# Side-chain substitutions in a minibinder against a Knr4/Smi1-like protein

## The starting interface

The target was a Knr4/Smi1-like domain-containing protein from Faecalibacterium prausnitzii, possibly a single domain of it, and the binder was a 64-residue miniprotein.

Target sequence: MQIRRATMNNTWNYKEDLQDPEAFEKIEKQYDIKIPEKLKDFVAEHNGASPSECVFDSEGGEHLFGAVLSFDSGETCKTTIYQAMDTVQNKSVIPFAEDPFGNYICLSMENGKILFWSHETDEMTVAGDELESFLKGLHPIK

Starting binder sequence: MKKTLELKGKNKDRILEYEEISEGEYLIQFKTKDGKIVMSILVESEEELESIIKIAQRKYIKIQ

Predicted complex (target, then binder):
């Protein structure tokens, strides 16, 4: 319910519905993590999707929300959480989306904050206090 | 007419292509070096286009 309210004023395009009913369980087992239910709810509705209002801010400046990563286990043309987990290699965070430049948007399992990870610097900056407020904060480019 | 901006980074490069597809509408595409489209954005003003270009350029440190 609350994730739906956080996303309903945006348009989400190019979704790839999850095909594997065990998609989340496979990720949790492979990486020894527990994906929060709010993140599972969001991904179940928006796997691989891109928001029309795509700008967000962090301590490091303005950024673009490119697309939700694919959490599915099958083949896809989209960047997968498996690729992102293997790149970031930080057990305290779950990357769930990417920008167009190969950086990731992550959920901190320690405090629930949304973090922006830069592949150029390997640094994380805070982009939101929690998932719902981050999604509500996505805004147009203007 | 398509215009191209190369975004050269320390770890990854990107190509930003953009084209006015109708009056005041621009299609922006971010591509990998080998041509794979990783994101497309449609904007309805030159101001929005310039904002995207500035955001993109700020992600990259100029290589010496």
């Amino acid at each position: 319910m609350q994730i739906r309210r956080a996303t309903m004023n945006n348009t989400w395009n190019y979704k790839e519905d999850l095909q594997d009913p065990e998609a989340f369980e496979k990720i949790e087992k492979q990486y020894d993590i527990k994906i929060p239910e709010k993140l599972k709810d969001f991904v179940a509705e928006h796997n691989g999707a891109s928001p029309s209002e795509c700008v967000f801010d962090s301590e490091g400046g303005e950024h673009l929300f490119g697309a939700v990563l694919s959490f599915d286990s099958g083949e896809t043309c989209k960047t997968t959480i498996y690729q992102a987990m293997d790149t970031v290699q930080n057990k305290s965070v779950i990357p769930f989306a990417e920008d167009p430049f190969g950086n990731y948007i992550c959920l901190s399992m320690e405090n629930g904050k949304i973090l922006f990870w830069s592949h150029e610097t390997d640094e994380m900056t805070v982009a939101g206090d929690e998932l719902e407020s981050f999604l509500k904060g996505l805004h147009p480019i203007k | 007419m398509k215009k191209t901006l190369e975004l050269k980074g320390k770890n990854k490069d990107r190509i930003l292509e953009y084209e006015e597809i109708s009056e005041g509408e621009y299609l922006i595409q971010f591509k990998t070096k080998d041509g794979k489209i990783v994101m497309s954005i449609l904007v309805e003003s030159e101001e929005e286009l310039e904002s995207i270009i500035k955001i993109a350029q700020r992600k990259y440190i100029k290589i010496q």

All structures and outcomes described here are predictions from a structural model, plausible but unverified by experiment.

The binder sat around a target loop bearing P100 and F101. From the binder's strands, R14 and F30 reached both residues, while V38 and M39 touched P100. Its helix ran along target E62, H63, L64 and I141, with binder A56, K59 and the nearby Y60 meeting target F101. To one side, the binder's K10–K12 loop lay against target H119 and E120.

Substitutions always refer to the binder. Each round was compared with the baseline, the best design up to that point.

## The binder's helix and neighbouring contacts

Round 1 combined K12E with E48L and ranked far worse than the starting design. Loop residue K12 had rested against target H119, and E48, in the helix, against target I141. The variant could not be placed reliably, so its contacts were unknown. Neither the charge reversal nor the added hydrophobicity could be blamed individually, and both were dropped.

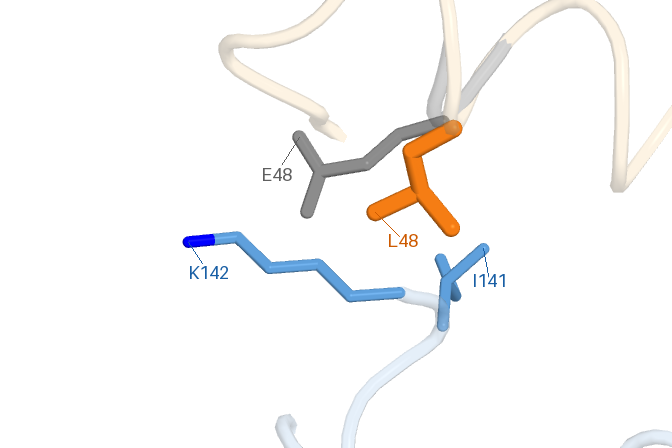
E48L near target I141 and K142, with the variant overlaid on the earlier pose, the old side chain gray, the new one orange and target residues blue. The close-ups each come from a single predicted structure, whose polar contacts are dashed; the text follows the consensus of the predictions, so the two can differ.

Round 2 tried A56V, and the predicted effect was negative. Like the alanine, the valine touched target F101 from the helix. Its extra methyl groups found no new partner and may have crowded the ring, and β-branched residues also suit helices less well. Alanine stayed.

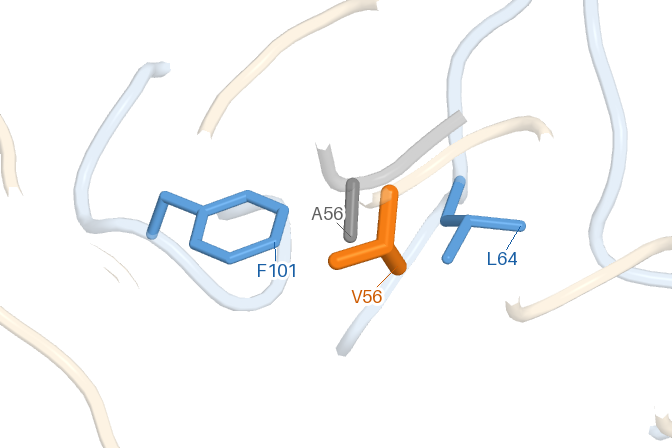
A56V beside target L64 and F101.

In round 3, V38P with I52T ranked far lower. V38 had contacted target P100 from the fourth strand, and I52 had bridged target L64 and I141 from the helix. No dependable binding mode emerged. Proline removes a backbone hydrogen-bond donor from a strand, and threonine brings a hydroxyl to a nonpolar patch, so either could have been responsible.

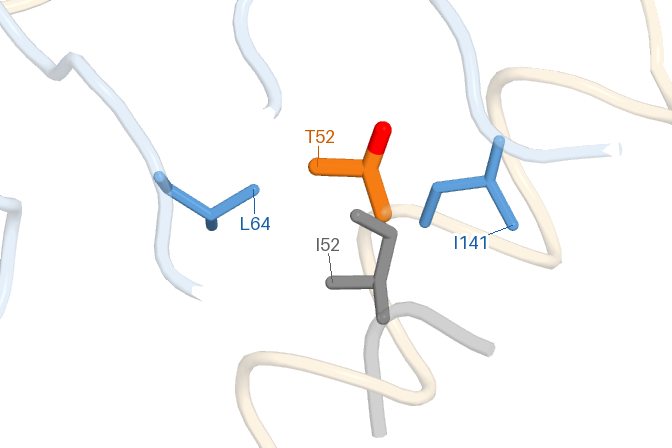
I52T with target L64 and I141.

Round 4 paired K10Q with A56Y, which underperformed badly in silico. K10 had hydrogen-bonded to target E120 through its backbone, something glutamine could in principle also do. Tyrosine needs far more room beside target F101 than alanine does, making it the likelier cause given round 2. The pairing and an uncertain pose left that unconfirmed.

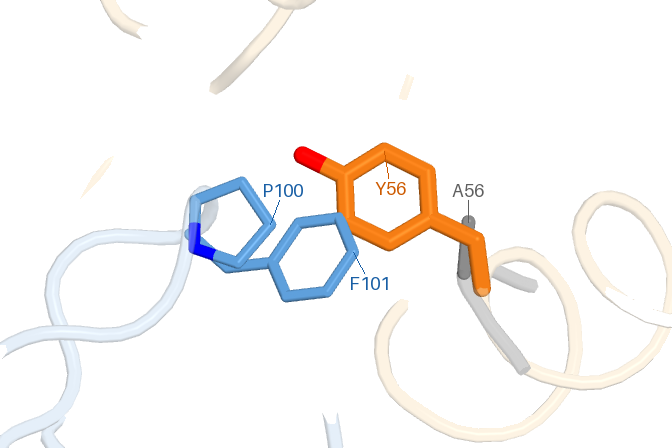
A56Y near target P100 and F101, with the variant superimposed on the earlier pose.

M39L and E48V, in round 5, were predicted to weaken binding greatly. M39 had lain against target G66 and P100, where a flexible, unbranched chain may fit more easily than leucine. Valine shortened the side chain facing target I141 and removed its charge. The model again settled on no trustworthy arrangement, and the two effects could not be separated.

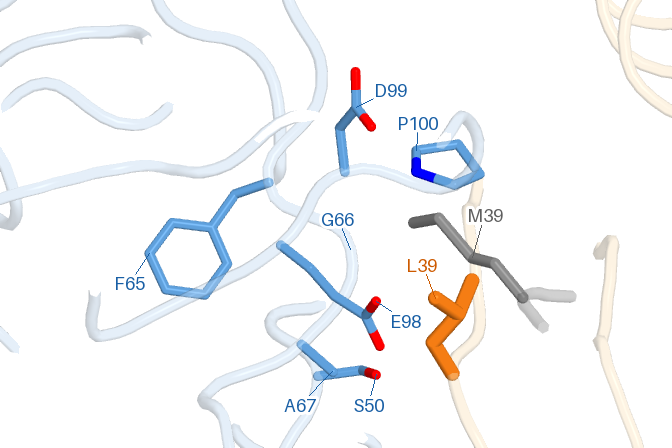
M39L among target residues including F65, G66, D99 and P100.

Round 6 tested I52M, which ranked worse. The isoleucine's contacts with target L64 and I141 gave way to a complex too uncertain to interpret. Methionine is also hydrophobic, so isoleucine's compact, branched shape probably mattered. The starting design remained the baseline.

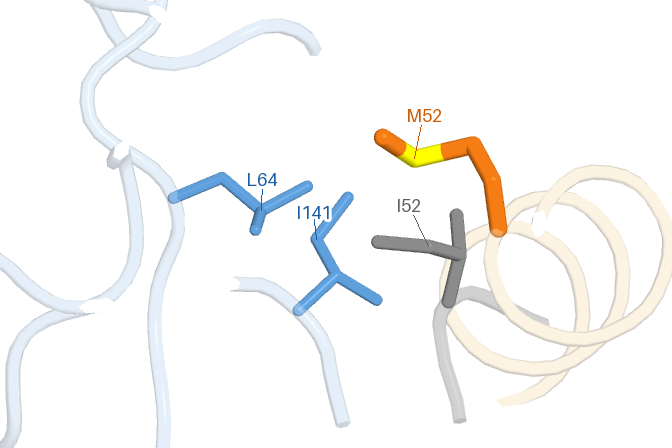
I52M next to target L64 and I141.

## The loops facing target F101 and H119

Round 7 introduced K12V and Y60F, and the predicted effect was strongly positive. Both loop positions kept their partners, V12 touching target H119 and F60 touching target F101. Binder I55 gained a contact with target H63, while I52 lost its contact with L64. Removing a charge and a hydroxyl may have made it less costly to bury these side chains against the target's rings, though the share of each was unknown. The double variant became the baseline.

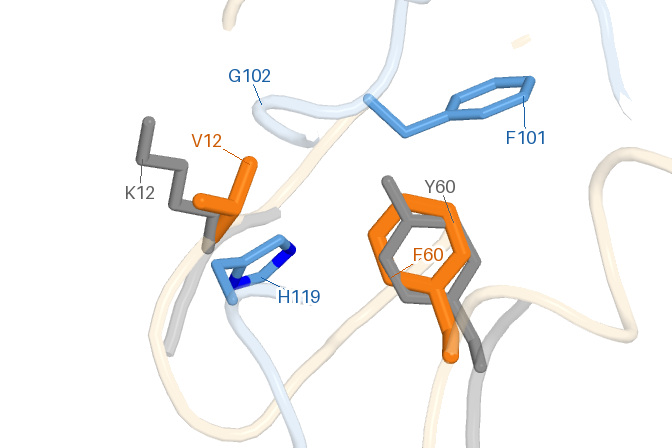
K12V and Y60F with target F101, G102 and H119.

With F60L, round 8 ranked lower than this new baseline. Leucine still reached target F101, and binder V12 now did too, but R14 lost its contact with that ring and I55 left target H63. A flat aromatic side chain seemed to support the surrounding packing better than an aliphatic one, and F60 was retained.

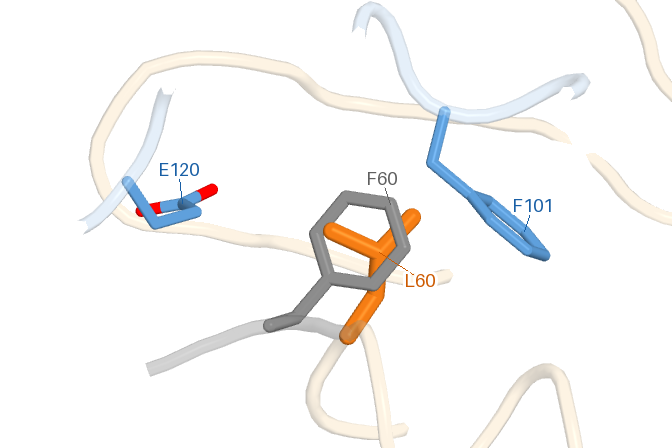
F60L beside target F101 and E120.

Round 9 combined V43G with F60L and ranked far worse. V43, in the fourth strand, had only grazed target I141, and glycine made no lasting contact. L60 stayed on target F101 and M39 gained target L64, but R14 again left F101, and N11 lost its hydrogen bonds to target H119 and E120. The drop exceeded that of F60L alone, suggesting an added cost from glycine, perhaps through a loosened strand.

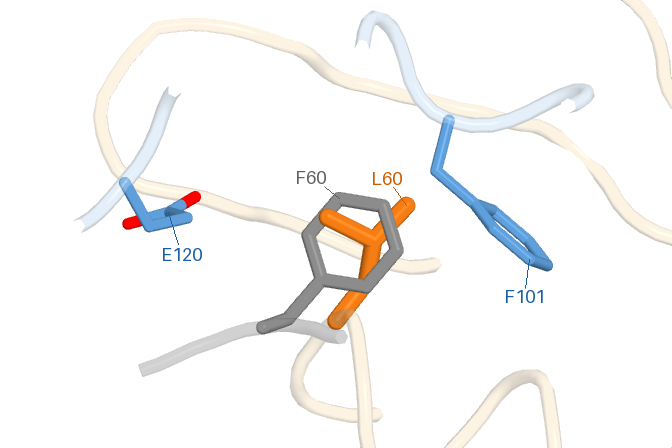
F60L, from the variant also carrying V43G, with target F101 and E120.

F60H, in round 10, was predicted to weaken binding substantially. Histidine kept the contact with target F101, yet binder N11 lost its backbone hydrogen bond to target E120, I55 left H63, and K59 left F116. A ring alone was apparently insufficient, and the larger, nonpolar phenyl group suited this site better.

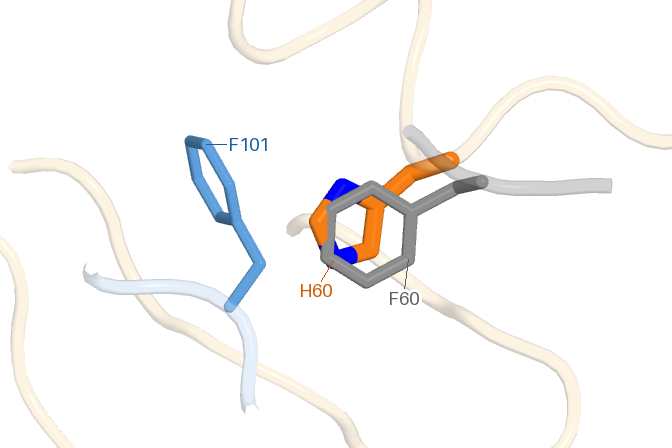
F60H against target F101.

Round 11 brought together E48L and F60A and underperformed by a wide margin in silico. Alanine no longer held on to target F101, and the binder shifted. L48 met target E53 instead of I141, binder L7 moved onto F101, M39 reached E98 and D99, and N11 lost its hold on H119 and E120. Losing the phenyl ring was a plausible cause, but E48L had also been part of round 1's large drop. Neither was kept.

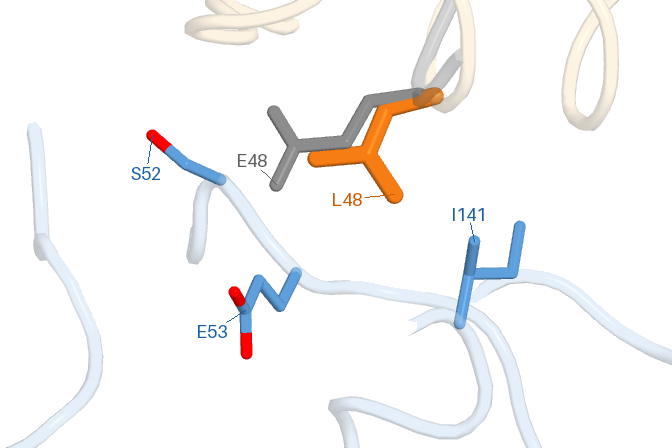
E48L with target S52, E53 and I141, the old binder overlaid on the new pose.

## The patch around target L64 and I141

Round 12 tested E48K, and the ranking was essentially unchanged. Lysine touched target I141 as glutamate had. The sign of the charge seemed to matter little, perhaps because both residues offer a methylene stem for contact while their tips stay in water. The baseline kept E48.

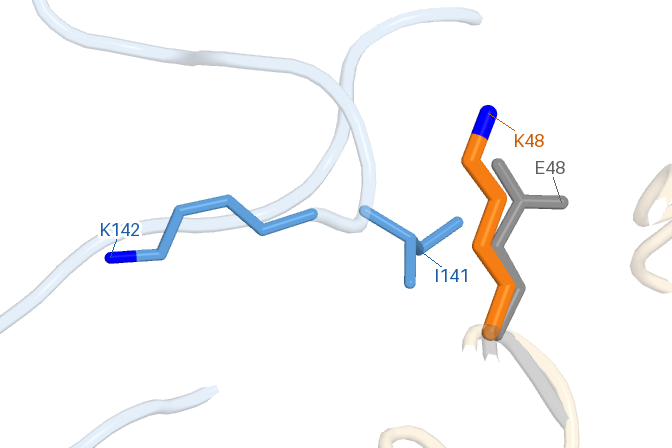
E48K near target I141 and K142.

F30I, in round 13, outperformed the baseline in silico. From the third strand, phenylalanine had touched target L64, P100 and F101, whereas isoleucine kept only P100 and F101. The contacts alone did not explain the gain. A smaller residue that favors strands may have let the sheet settle more comfortably against the target loop. I30 was carried forward alongside V12 and F60.

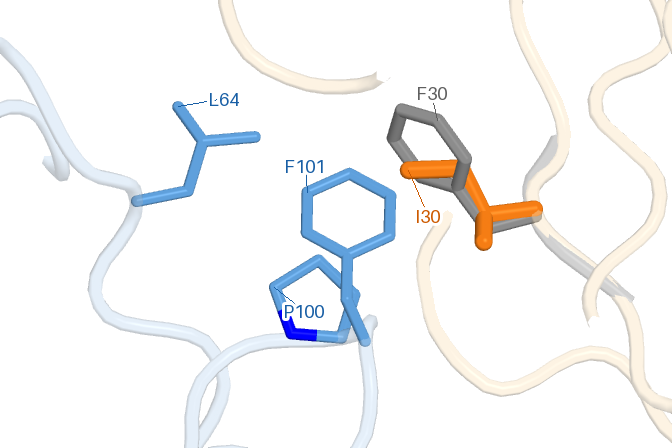
F30I with target L64, P100 and F101.

Round 14 tried I52F, with a strongly negative predicted effect. In this baseline I52 touched both target L64 and I141, but phenylalanine retained only I141 and the binder moved. Binder L27 met target Y14, V38 met E98, and I37 formed a backbone hydrogen bond with C77, while K10 and N11 lost their hydrogen bonds to the H119–E120 loop. As in round 6, the site appeared selective for shape, and I52 stayed.

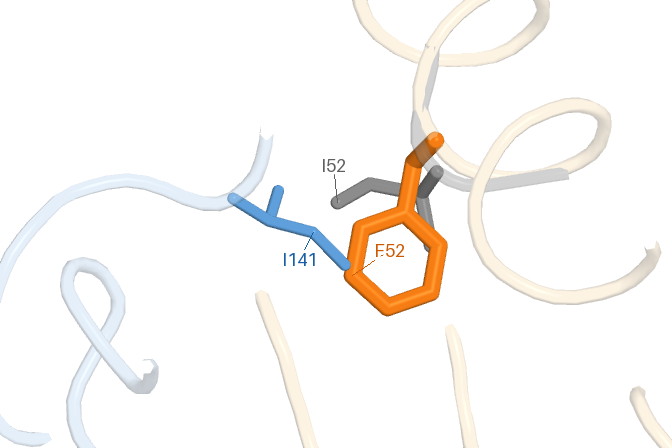
I52F beside target I141, with the old binder superimposed on the new pose.

## The binder's sheet and the loop leading into it

R14L ranked far lower in round 15. Arginine, in the second strand, had both leaned on target F101 and hydrogen-bonded to the backbone of P100. Leucine preserved only the nonpolar contact. Since proline's backbone can only accept a hydrogen bond, the loss of a long donor reaching its carbonyl was the likely cause. R14 was retained.

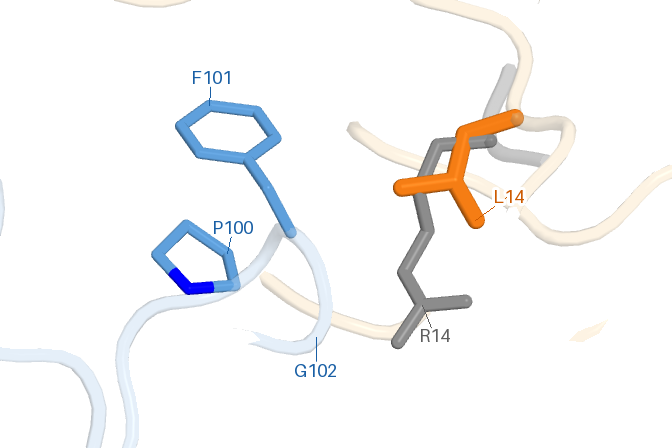
R14L with target P100, F101 and G102.

Round 16 paired L16I with Q29E and ranked about level with the baseline. Neither original residue, in the second and third strands respectively, had a persistent target contact. I16 just brushed target F101, and E29 remained unengaged. The result was consistent with modest changes outside the main interface, and neither was adopted.

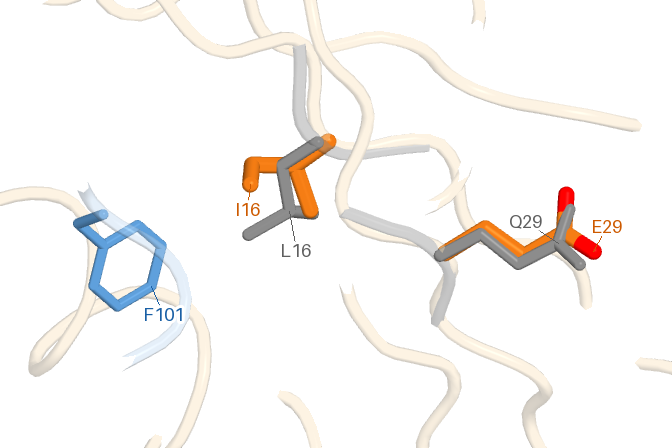
L16I and Q29E, shown with target F101.

In round 17, N11Q with I30V was predicted to weaken binding sharply. N11 had rested on target H119, hydrogen-bonded to its backbone, and used its own backbone to bond with E120. The longer glutamine only skimmed those residues. Meanwhile, the shorter valine at position 30 kept target P100 but lost F101. Both substitutions gave up contacts, so either or both could have caused the drop, and the baseline stood.

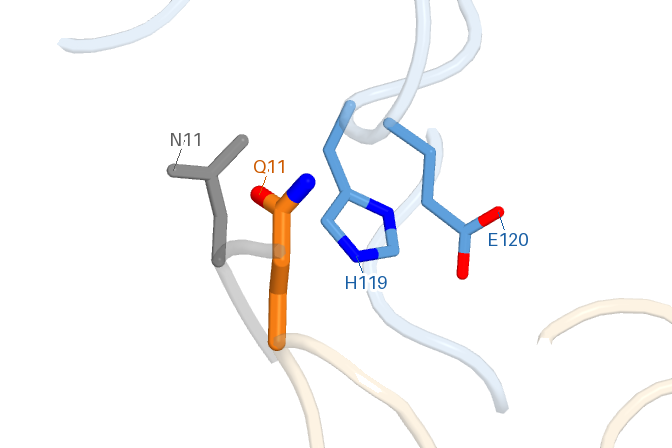
N11Q next to target H119 and E120.

## The resulting complex

The best design was the round 13 variant, carrying K12V, F30I and Y60F. It ranked far better than the start, and its interface was predicted with confidence.

Final binder sequence: MKKTLELKGKNVDRILEYEEISEGEYLIQIKTKDGKIVMSILVESEEELESIIKIAQRKFIKIQ

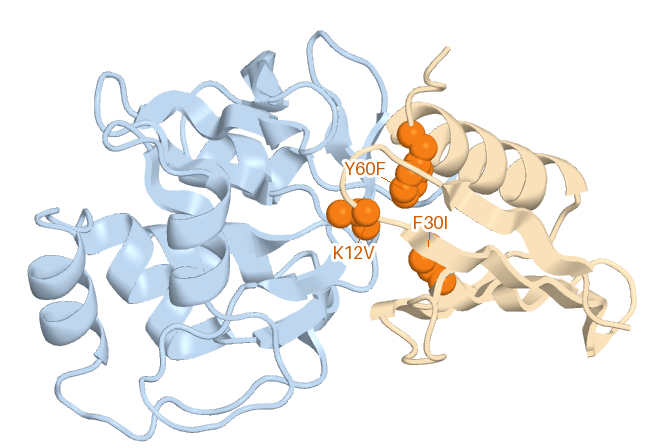
The whole final complex, with the target pale blue, the binder pale orange and the side chains changed from the start as orange spheres.

## What this target wants from a binder

The predictions favor a closely fitted, largely nonpolar surround for target P100 and F101. That means phenylalanine at binder position 60 rather than leucine or histidine, a small alanine at 56, and isoleucine rather than phenylalanine at 30. Binder R14 should keep both its contact with F101 and its hydrogen bond to the P100 backbone. V38 and M39 complete this cluster, though they were only changed in pairs with other positions.

Along the helix, the predictions favor isoleucine at 52 for target L64 and I141, over methionine or phenylalanine. Position 48 accepts a long charged residue of either sign, whereas nonpolar replacements appeared only in pairs that ranked far lower. Binder I55 against target E62 and L64, and K59 hydrogen-bonding to E62 and H63, were modelled contacts that went untested.

At target H119 and E120, the favored arrangement has asparagine at binder position 11, backbone hydrogen bonds from K10 and N11, and valine at 12, whose benefit was never separated from that of Y60F. Several of the largest predicted losses came with disruption of this loop's hydrogen bonds. The models also argue against extra bulk at 52 or 56, removing the hydrogen-bond donor at 14 and, less certainly, glycine or proline in the fourth strand.